Nanobody substitutions against a DUF6762 family protein

The target was a DUF6762 family protein from Clostridiaceae.

Target sequence: MMEETTVILMERNKETGYLEKEINSYTLQENGNLVDGIYLVKENDTEIIHLKLTTDRDVEDSEFDAIYDNYNGEEFGEMITSIEEVDDTYNPTWEVVFPFIENRDIFQNKLQEVLNKHKEILDESEKITAEA

Starting nanobody, numbered sequentially along the chain: QVQLQESGGGLVQAGGSLRLSCAASGRSISGLNMGWFRQAPGKEREFVAAVKPSGLIMYYADSVKGRFTISRDNAKNTVFLQMNSLKPEDTAVYYCAGREGRTLSNTEEAYDYWGKGTQVTVSS

Modelled complex:
Amino acid sequence: MMEETTVILMERNKETGYLEKEINSYTLQENGNLVDGIYLVKENDTEIIHLKLTTDRDVEDSEFDAIYDNYNGEEFGEMITSIEEVDDTYNPTWEVVFPFIENRDIFQNKLQEVLNKHKEILDESEKITAEA
Amino acid sequence: QVQLQESGGGLVQAGGSLRLSCAASGRSISGLNMGWFRQAPGKEREFVAAVKPSGLIMYYADSVKGRFTISRDNAKNTVFLQMNSLKPEDTAVYYCAGREGRTLSNTEEAYDYWGKGTQVTVSS
């Protein structure tokens, strides 16, 4: 049976950088082990999600750059607003940004969709990296 | 080197609760993924739960979700397992484990450090 992941969404205080206010918790049915972090930032009247996504294994130094190079983040399409590589991480890590959705069930489904797309893109990157 | 020592096991009636603790010594666990495994008599050791260093991302086996909560207090170098709504099938030796790797894992071979275990017995 699949394991489930519980993620606690915190609001990051823009002035201090600390995660200070618990917003909600969510349960991810699959691929939750790929989440490296998540937080919410308030900007004016909007609430923006920052989601860090990583690998499902510790990556060898020799594969590290190739996994980034072969990762096609454009495949997220309109699911996200932006994606960036996260510098100075132990494993390849990407930060994706998208709007928060207040409805708990809708947002939980959005998180699961983003995770599943990440897994798809990551698996292809690892496949290409292994064939090189 | 980290040494892990579990406590809090014992005998409890079905429907009851227990709280397990895992005290770490030798080094800080603040950078480690931490987890709990259990082994019932005659069975292979199985994954129960894991938590990332932040304490905000937790991974649970289907058999315990909604009933067990893993947590950590990095300042006290301690990991906890709150076990509620206990069932006779939860009877096992429970092991605390630590992982140097940075991803969550449900695979016992991925864990580097192990406690000696604490017995939990749930009577009907």
């Amino acid at each position: 049976m699949m394991e489930e992941t519980t993620v606690i969404l915190m609001e990051r205080n823009k002035e201090t950088g600390y995660l200070e206010k618990e917003i909600n918790s969510y349960t991810l049915q699959e691929n939750g082990n790929l989440v490296d972090g998540i937080y919410l930032v308030k900007e004016n009247d909007t609430e923006i999600i920052h989601l860090k996504l990583t690998t499902d294994r510790d990556v060898e130094d020799s594969e590290f750059d190739a996994i980034y190079d072969n990762y096609n983040g454009e495949e997220f399409g309109e699911m996200i607003t932006s994606i960036e590589e996260v510098d100075d991480t132990y494993n390849p890590t990407w930060e994706v940004v998208f709007p928060f959705i207040e409805n708990r069930d809708i947002f939980q489904n959005k998180l699961q969709e983003v995770l599943n797309k990440h897994k798809e893109i990551l698996d292809e990157s690892e496949k290409i990296t292994a064939e090189a | 080197q980290v040494q892990l020592q579990e406590s809090g096991g014992g005998l409890v009636q079905a429907g009851g609760s227990l709280r397990l603790s895992c005290a770490a010594s030798g080094r800080s666990i603040s950078g480690l993924n931490m987890g709990w495994f259990r082994q019932a008599p005659g069975k292979e050791r199985e994954f129960v739960a894991a938590v990332k260093p932040s304490g905000l991302i937790m991974y649970y086996a289907d058999s315990v979700k909604g009933r067990f909560t893993i947590s950590r207090d990095n300042a006290k170098n301690t990991v906890f397992l709150q076990m509620n709504s206990l069932k006779p099938e939860d009877t096992a030796v429970y092991y605390c484990a630590g992982r140097e790797g940075r991803t969550l894992s449900n695979t016992e071979e991925a864990y580097d450090y192990w406690g000696k275990g604490t017995q939990v017995t749930v009577s009907s």

All structures and binding outcomes here were computed, with no measured affinities behind them.

1. The first design combined Arg99Lys and Asn106Asp in the binder's CDR3. Arg99 had formed a salt bridge with target Asp58, while Asn106 had lain against target Glu3 and hydrogen-bonded to it. The predicted effect on binding was a probable impairment, so the starting nanobody remained the reference, the best design so far. Lys99 kept the salt bridge, but Asp106 moved to target Met1 and Met2, and binder Tyr60 lost its backbone hydrogen bond with target Glu4. New contacts with target Val35 and Asp36 apparently did not compensate. Repulsion between Asp106 and Glu3 was a plausible cause, though neither substitution was tested alone.

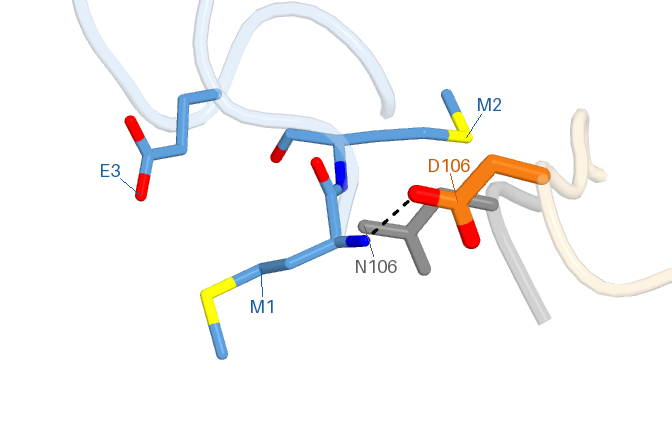
Asn106Asp, with the old side chain in gray, the new one in orange, and target Met1, Met2 and Glu3 in blue. These views use one predicted model apiece and draw its polar contacts as dashes; the discussion ignores those that don't recur across predictions.

2. Leu104Ser replaced a CDR3 leucine that had only grazed target Asn33. It was a predicted loss for binding and was dropped. Serine made no lasting target contact, although binder Thr103 gained a hydrogen bond to target Asp58. The contacts did not explain the loss; leucine may have helped shape the loop.

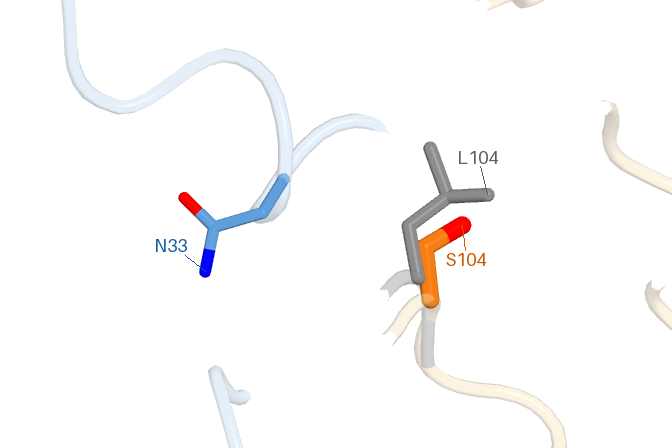
Leu104Ser beside target Asn33.

3. Tyr59Thr changed a CDR2 residue that had rested against target Glu3, Glu4 and Thr5. Set against the reference, the variant had superior predicted binding and became the new reference. Thr59 still touched Glu3 and now hydrogen-bonded to Thr5, while binder Met58 lost its packing against target Thr6. A short, strand-favoring side chain with a well-placed hydroxyl probably suited this target strand better than a large ring.

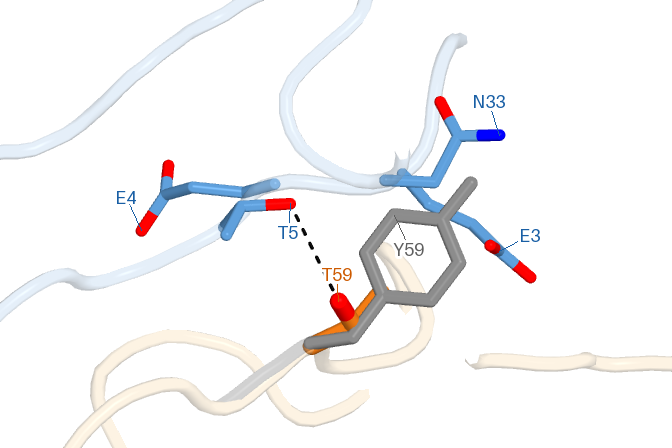
Tyr59Thr with target Glu3, Glu4, Thr5 and Asn33.

4. Leu56Tyr altered a CDR2 residue that had shared a backbone hydrogen bond with target Ile8 and nestled against Ile8 and Met10. A large impairment of binding was predicted, and leucine stayed. Tyrosine preserved those contacts and also reached target Leu19, but binder Arg102 lost its backbone hydrogen bond to target Asp58. This hydrophobic patch seemed to prefer a compact aliphatic side chain, even though the ring covered more of it.

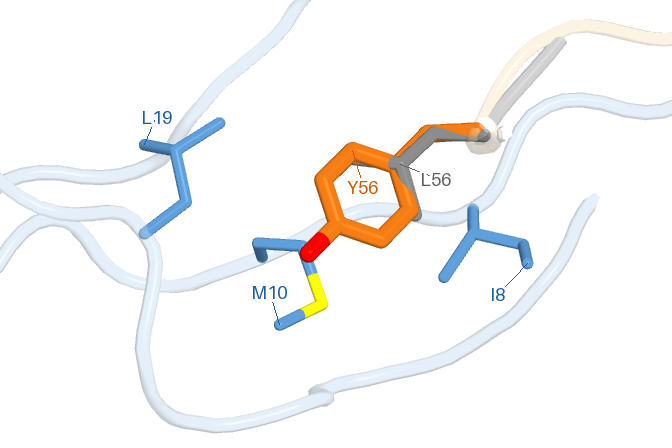
Leu56Tyr with target Ile8, Met10 and Leu19.

5. Arg102Lys exchanged a CDR3 residue that had leaned on target Tyr90 and hydrogen-bonded through its backbone to target Asp58. The substitution was computed to be about binding-neutral, and the reference kept arginine. Lysine held on to Tyr90 but lost the hydrogen bond, suggesting that another long, positively charged side chain could serve in this setting.

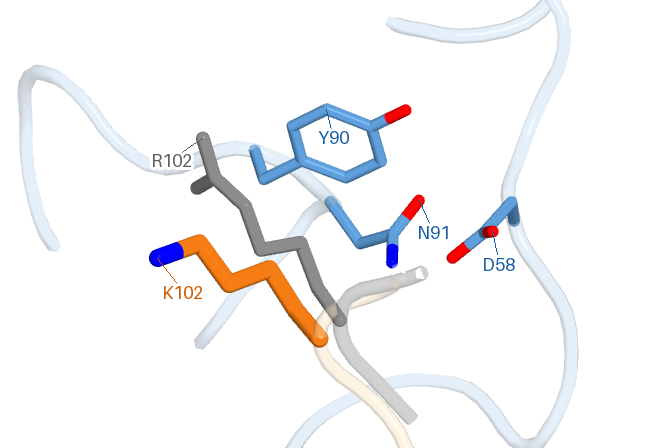
Arg102Lys with target Asp58, Tyr90 and Asn91.

6. Asn33Asp changed a residue in the binder's CDR1 that had made no persistent target contact. Its modelled binding was superior to that of the reference, and it was carried forward with Thr59. Asp33 also stayed off the target, but binder Arg102 traded its backbone hydrogen bond to target Asp58 for a salt bridge. Binder Lys52 and Met58 gained packing against target Asp36 and Thr6, respectively, while binder Thr103 left target Arg57. The benefit was presumably indirect, perhaps because the new negative charge helped position nearby basic side chains of the binder.

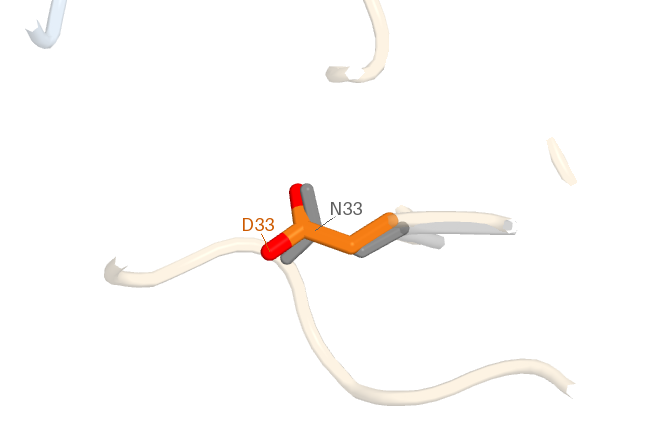
The binder's Asn33Asp, with no target residue close enough to draw.

7. Ile57Tyr replaced a CDR2 residue that sat against target Val7 and Val35 in the reference. The prediction was a severe impairment of binding, and the design was set aside. Tyrosine kept both contacts, reached target Gly37 and Ile38, and hydrogen-bonded to the Ile38 backbone; binder Arg102 also gained a hydrogen bond to target Tyr90. These additions did not account for the result. Fitting a ring into a space suited to isoleucine may have strained the interface.

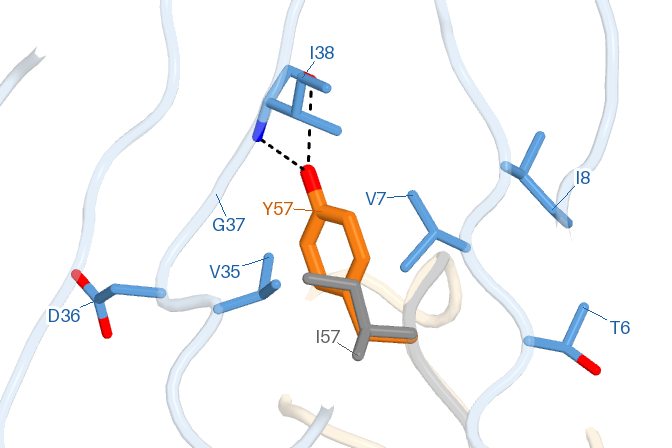
Ile57Tyr with target Thr6 to Ile8 and Val35 to Ile38.

8. Ile57Phe replaced the same isoleucine next to target Val7 and Val35. It was a large predicted loss for binding, and Ile57 was retained. The complex could not be modelled with confidence, so no new contacts could be assigned. Since both aromatic residues fared badly, ring size or shape was a likelier problem than tyrosine's hydroxyl.

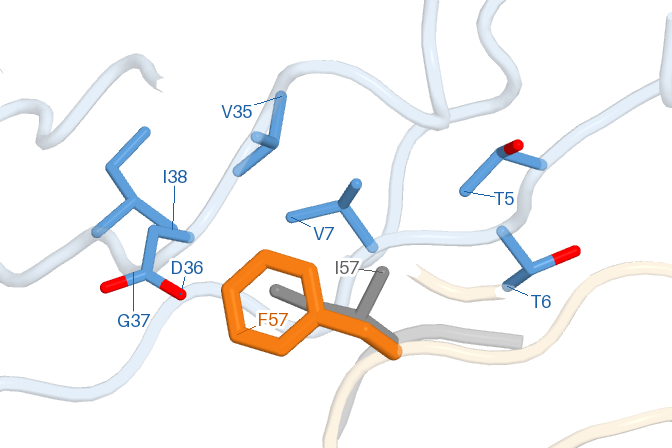
Ile57Phe with target Thr5 to Val7 and Val35 to Ile38.

9. Gly55Ile added a branched side chain at a CDR2 position that had only brushed target Ile8. Compared with the reference, its predicted binding was far inferior, and glycine stayed. No reliable placement on the target emerged, leaving the cause uncertain. The CDR2 turn may have needed glycine's small size or backbone freedom.

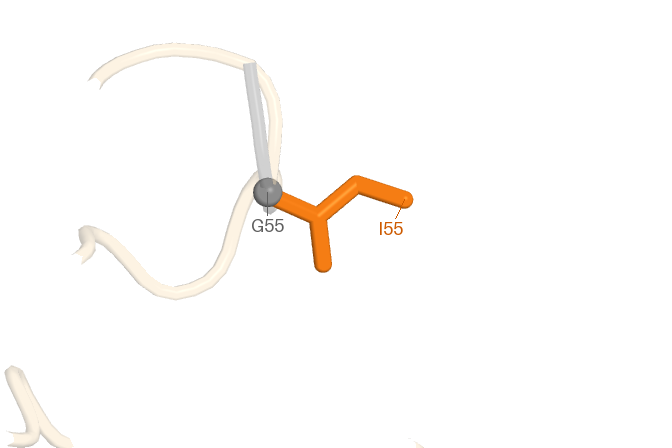
Gly55Ile, with no target residue near enough to show.

10. Lys52Gly removed a CDR2 side chain that had lain against target Asp36 and formed a salt bridge with it. The computed outcome was a major impairment of binding, so lysine was kept. Glycine had no stable target contact, and although binder Ile57 now touched Asp36, binder Thr103 lost its contact with target Asn33. The missing charge pair was the likeliest cause, possibly compounded by a looser backbone.

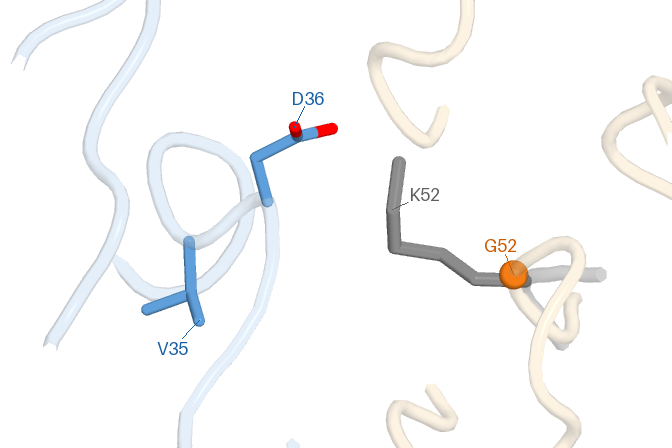
Lys52Gly with target Val35 and Asp36.

11. Thr103Pro changed a CDR3 residue that had contacted target Asn33 and Asp56 and hydrogen-bonded to the backbone of target Thr55. It was a predicted loss for binding and was not adopted. Proline made only glancing contacts with target Asn33, Thr54 through Asp58, and Asn91. With neither a hydroxyl nor a backbone NH to donate a hydrogen bond, it probably could not anchor this target loop.

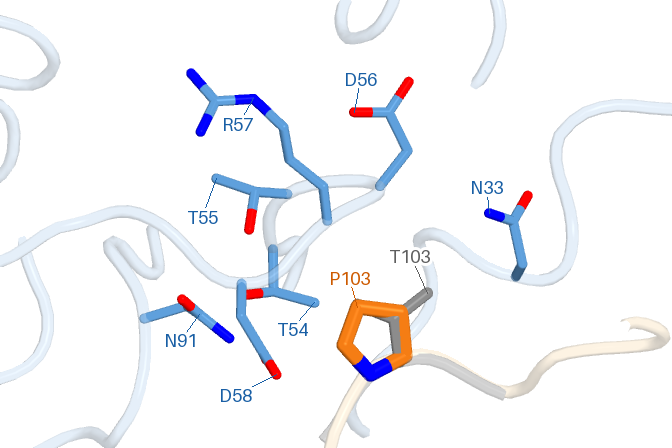
Thr103Pro with target Asn33, Thr54 to Asp58, and Asn91.

12. Glu100Leu and Gly101Ser were made together in CDR3, where neither original residue had held a target contact. The variant's predicted binding surpassed that of the reference, and both substitutions were carried forward. Leu100 remained off the target and Ser101 just grazed target Tyr90. Binder Arg102 gained a hydrogen bond to Tyr90, while binder Met58 lost its packing against target Thr6. Removing a negative charge near an acidic target or stiffening the loop might have helped, but the two contributions could not be separated.

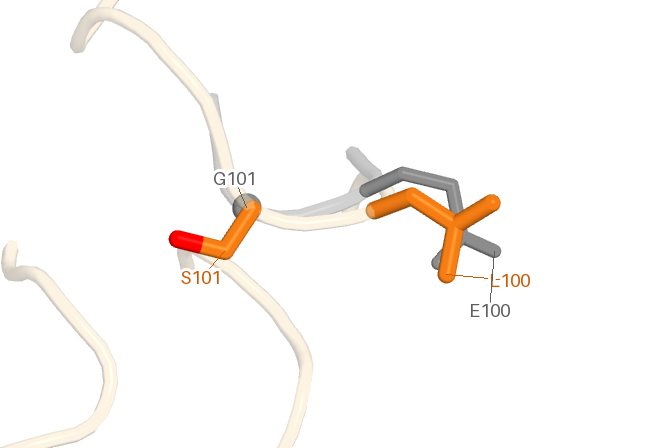
Glu100Leu and Gly101Ser, with no target residue close enough to draw.

13. Leu56Glu put an acid at the CDR2 position that had touched target Ile8 and Met10 and paired with the Ile8 backbone. A large impairment of binding was predicted, and the reference stood. Glutamate kept both kinds of contact with Ile8 but lost Met10. A charge was probably costly on this nonpolar patch; together with the tyrosine result, this suggested that leucine's shape and hydrophobicity both mattered.

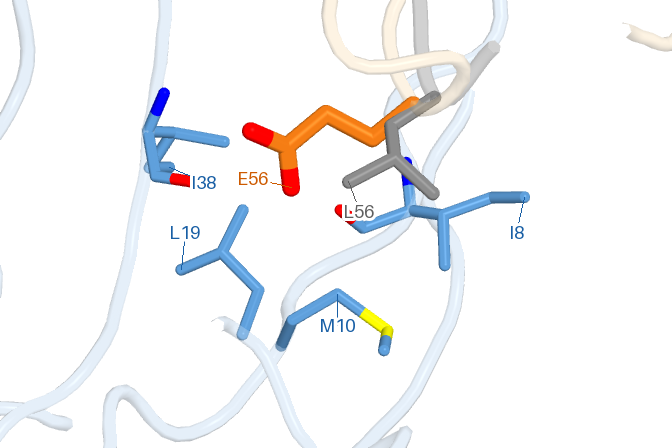
Leu56Glu with target Ile8, Met10, Leu19 and Ile38.

14. Arg102Trp replaced the CDR3 arginine, which by now lay against target Asp58 and Tyr90, with a salt bridge to the former and a hydrogen bond to the latter. It was a modelled loss for binding and was discarded. Tryptophan retained only the packing against Tyr90. Binder Lys52 also lost its packing and salt bridge with target Asp36, and binder Ile57 lost target Gly37. As lysine had been tolerated earlier, positive charge at position 102 seemed more useful than aromatic bulk.

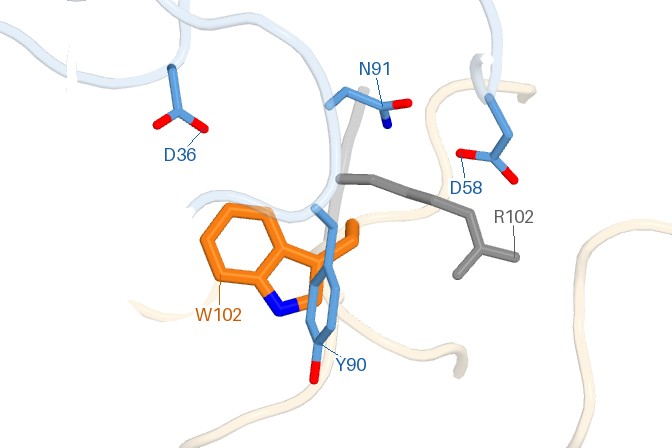
Arg102Trp with target Asp36, Asp58, Tyr90 and Asn91.

15. Thr103Pro was tried again, now alongside Leu100 and Ser101. In this reference, threonine had touched target Asn33 and hydrogen-bonded to the backbone of target Thr55. The variant's predicted binding was far inferior, and threonine stayed. Proline settled against target Thr55 and Asp56 without the hydrogen bond. Binder Met58 regained its packing against target Thr6, but binder Arg102 lost its hydrogen bond to target Tyr90. Proline again appeared to remove an anchor, and here it may also have displaced its neighbor.

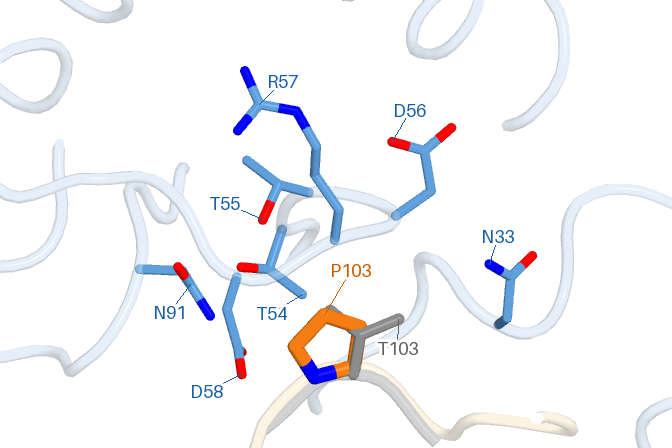
Thr103Pro among target Asn33, Thr54 to Asp58, and Asn91.

16. Arg102His and Leu104Met were combined in CDR3. Arg102 had made packing and polar contacts with target Asp58 and Tyr90, while Leu104 had scarcely reached target Asn33. The predicted effect on binding was a probable impairment, and neither substitution was kept. Histidine only skimmed Tyr90, and Met104 rested against Asn33 while binder Thr103 lost its contact there. Loss of the salt bridge to a mostly uncharged histidine would fit the other results at position 102, though methionine may have contributed.

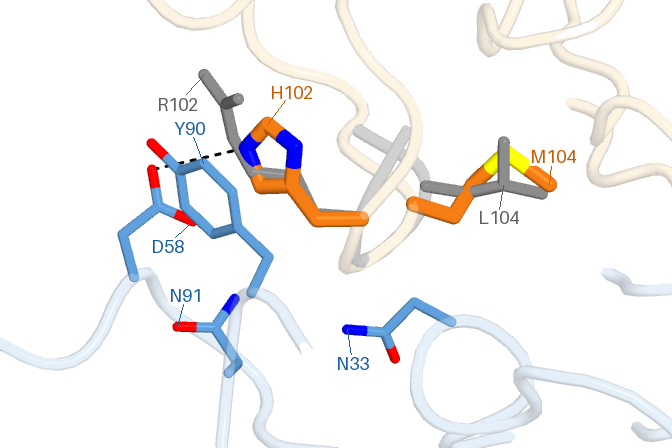
Arg102His and Leu104Met with target Asn33, Asp58, Tyr90 and Asn91.

The best design overall was design 12, which carried Asn33Asp, Tyr59Thr, Glu100Leu and Gly101Ser. Its predicted binding was far better than that of the starting nanobody, and its interface was modelled with confidence.

Final sequence: QVQLQESGGGLVQAGGSLRLSCAASGRSISGLDMGWFRQAPGKEREFVAAVKPSGLIMTYADSVKGRFTISRDNAKNTVFLQMNSLKPEDTAVYYCAGRLSRTLSNTEEAYDYWGKGTQVTVSS

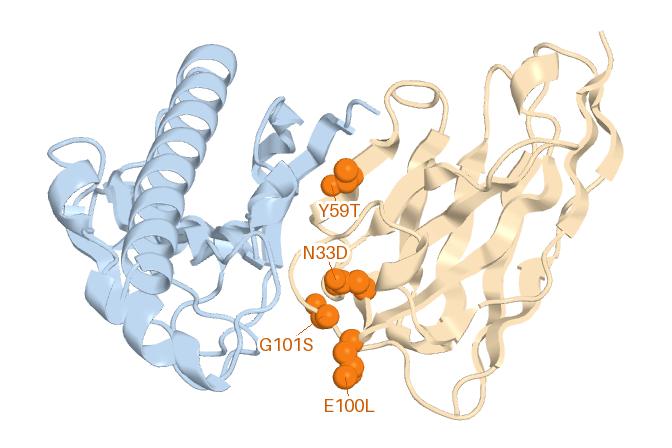
The final complex, with the target in pale blue, the binder in pale orange, and side chains that differ from the start as orange spheres.

The predictions favored a binder that paired its backbone with the target's N-terminal stretch: binder Leu56, Met58, Tyr60 and Asp62 hydrogen-bonded to target Ile8, Thr6, Glu4 and Met2, respectively. Along this edge, they preferred glycine at binder position 55, leucine at 56 against target Ile8 and Met10, isoleucine at 57 against target Val35 and Gly37, and a small hydroxyl-bearing threonine at 59 for target Thr5.

Around that pairing, they favored positive charges facing the target's acids, with binder Lys52, Lys65 and Arg102 meeting target Asp36, Glu4 and Asp58, although Lys65 was never varied. Neutral hydrogen-bond donors completed the site, with binder Thr103 engaging the backbone of target Thr55 and binder Asn106 engaging target Glu3. Positions with little direct contact also mattered, as the predictions preferred binder Asp33, the Leu100 and Ser101 pair, and leucine over serine at 104.

The predictions disfavored tyrosine or glutamate at binder position 56, aromatic rings at 57, bulk at 55, proline at 103, and removal of the basic side chain at 52 or 102. An acid at 106 was also suspect, though it was tested only in combination. Extra contacts from a larger side chain did not by themselves bring better predicted binding.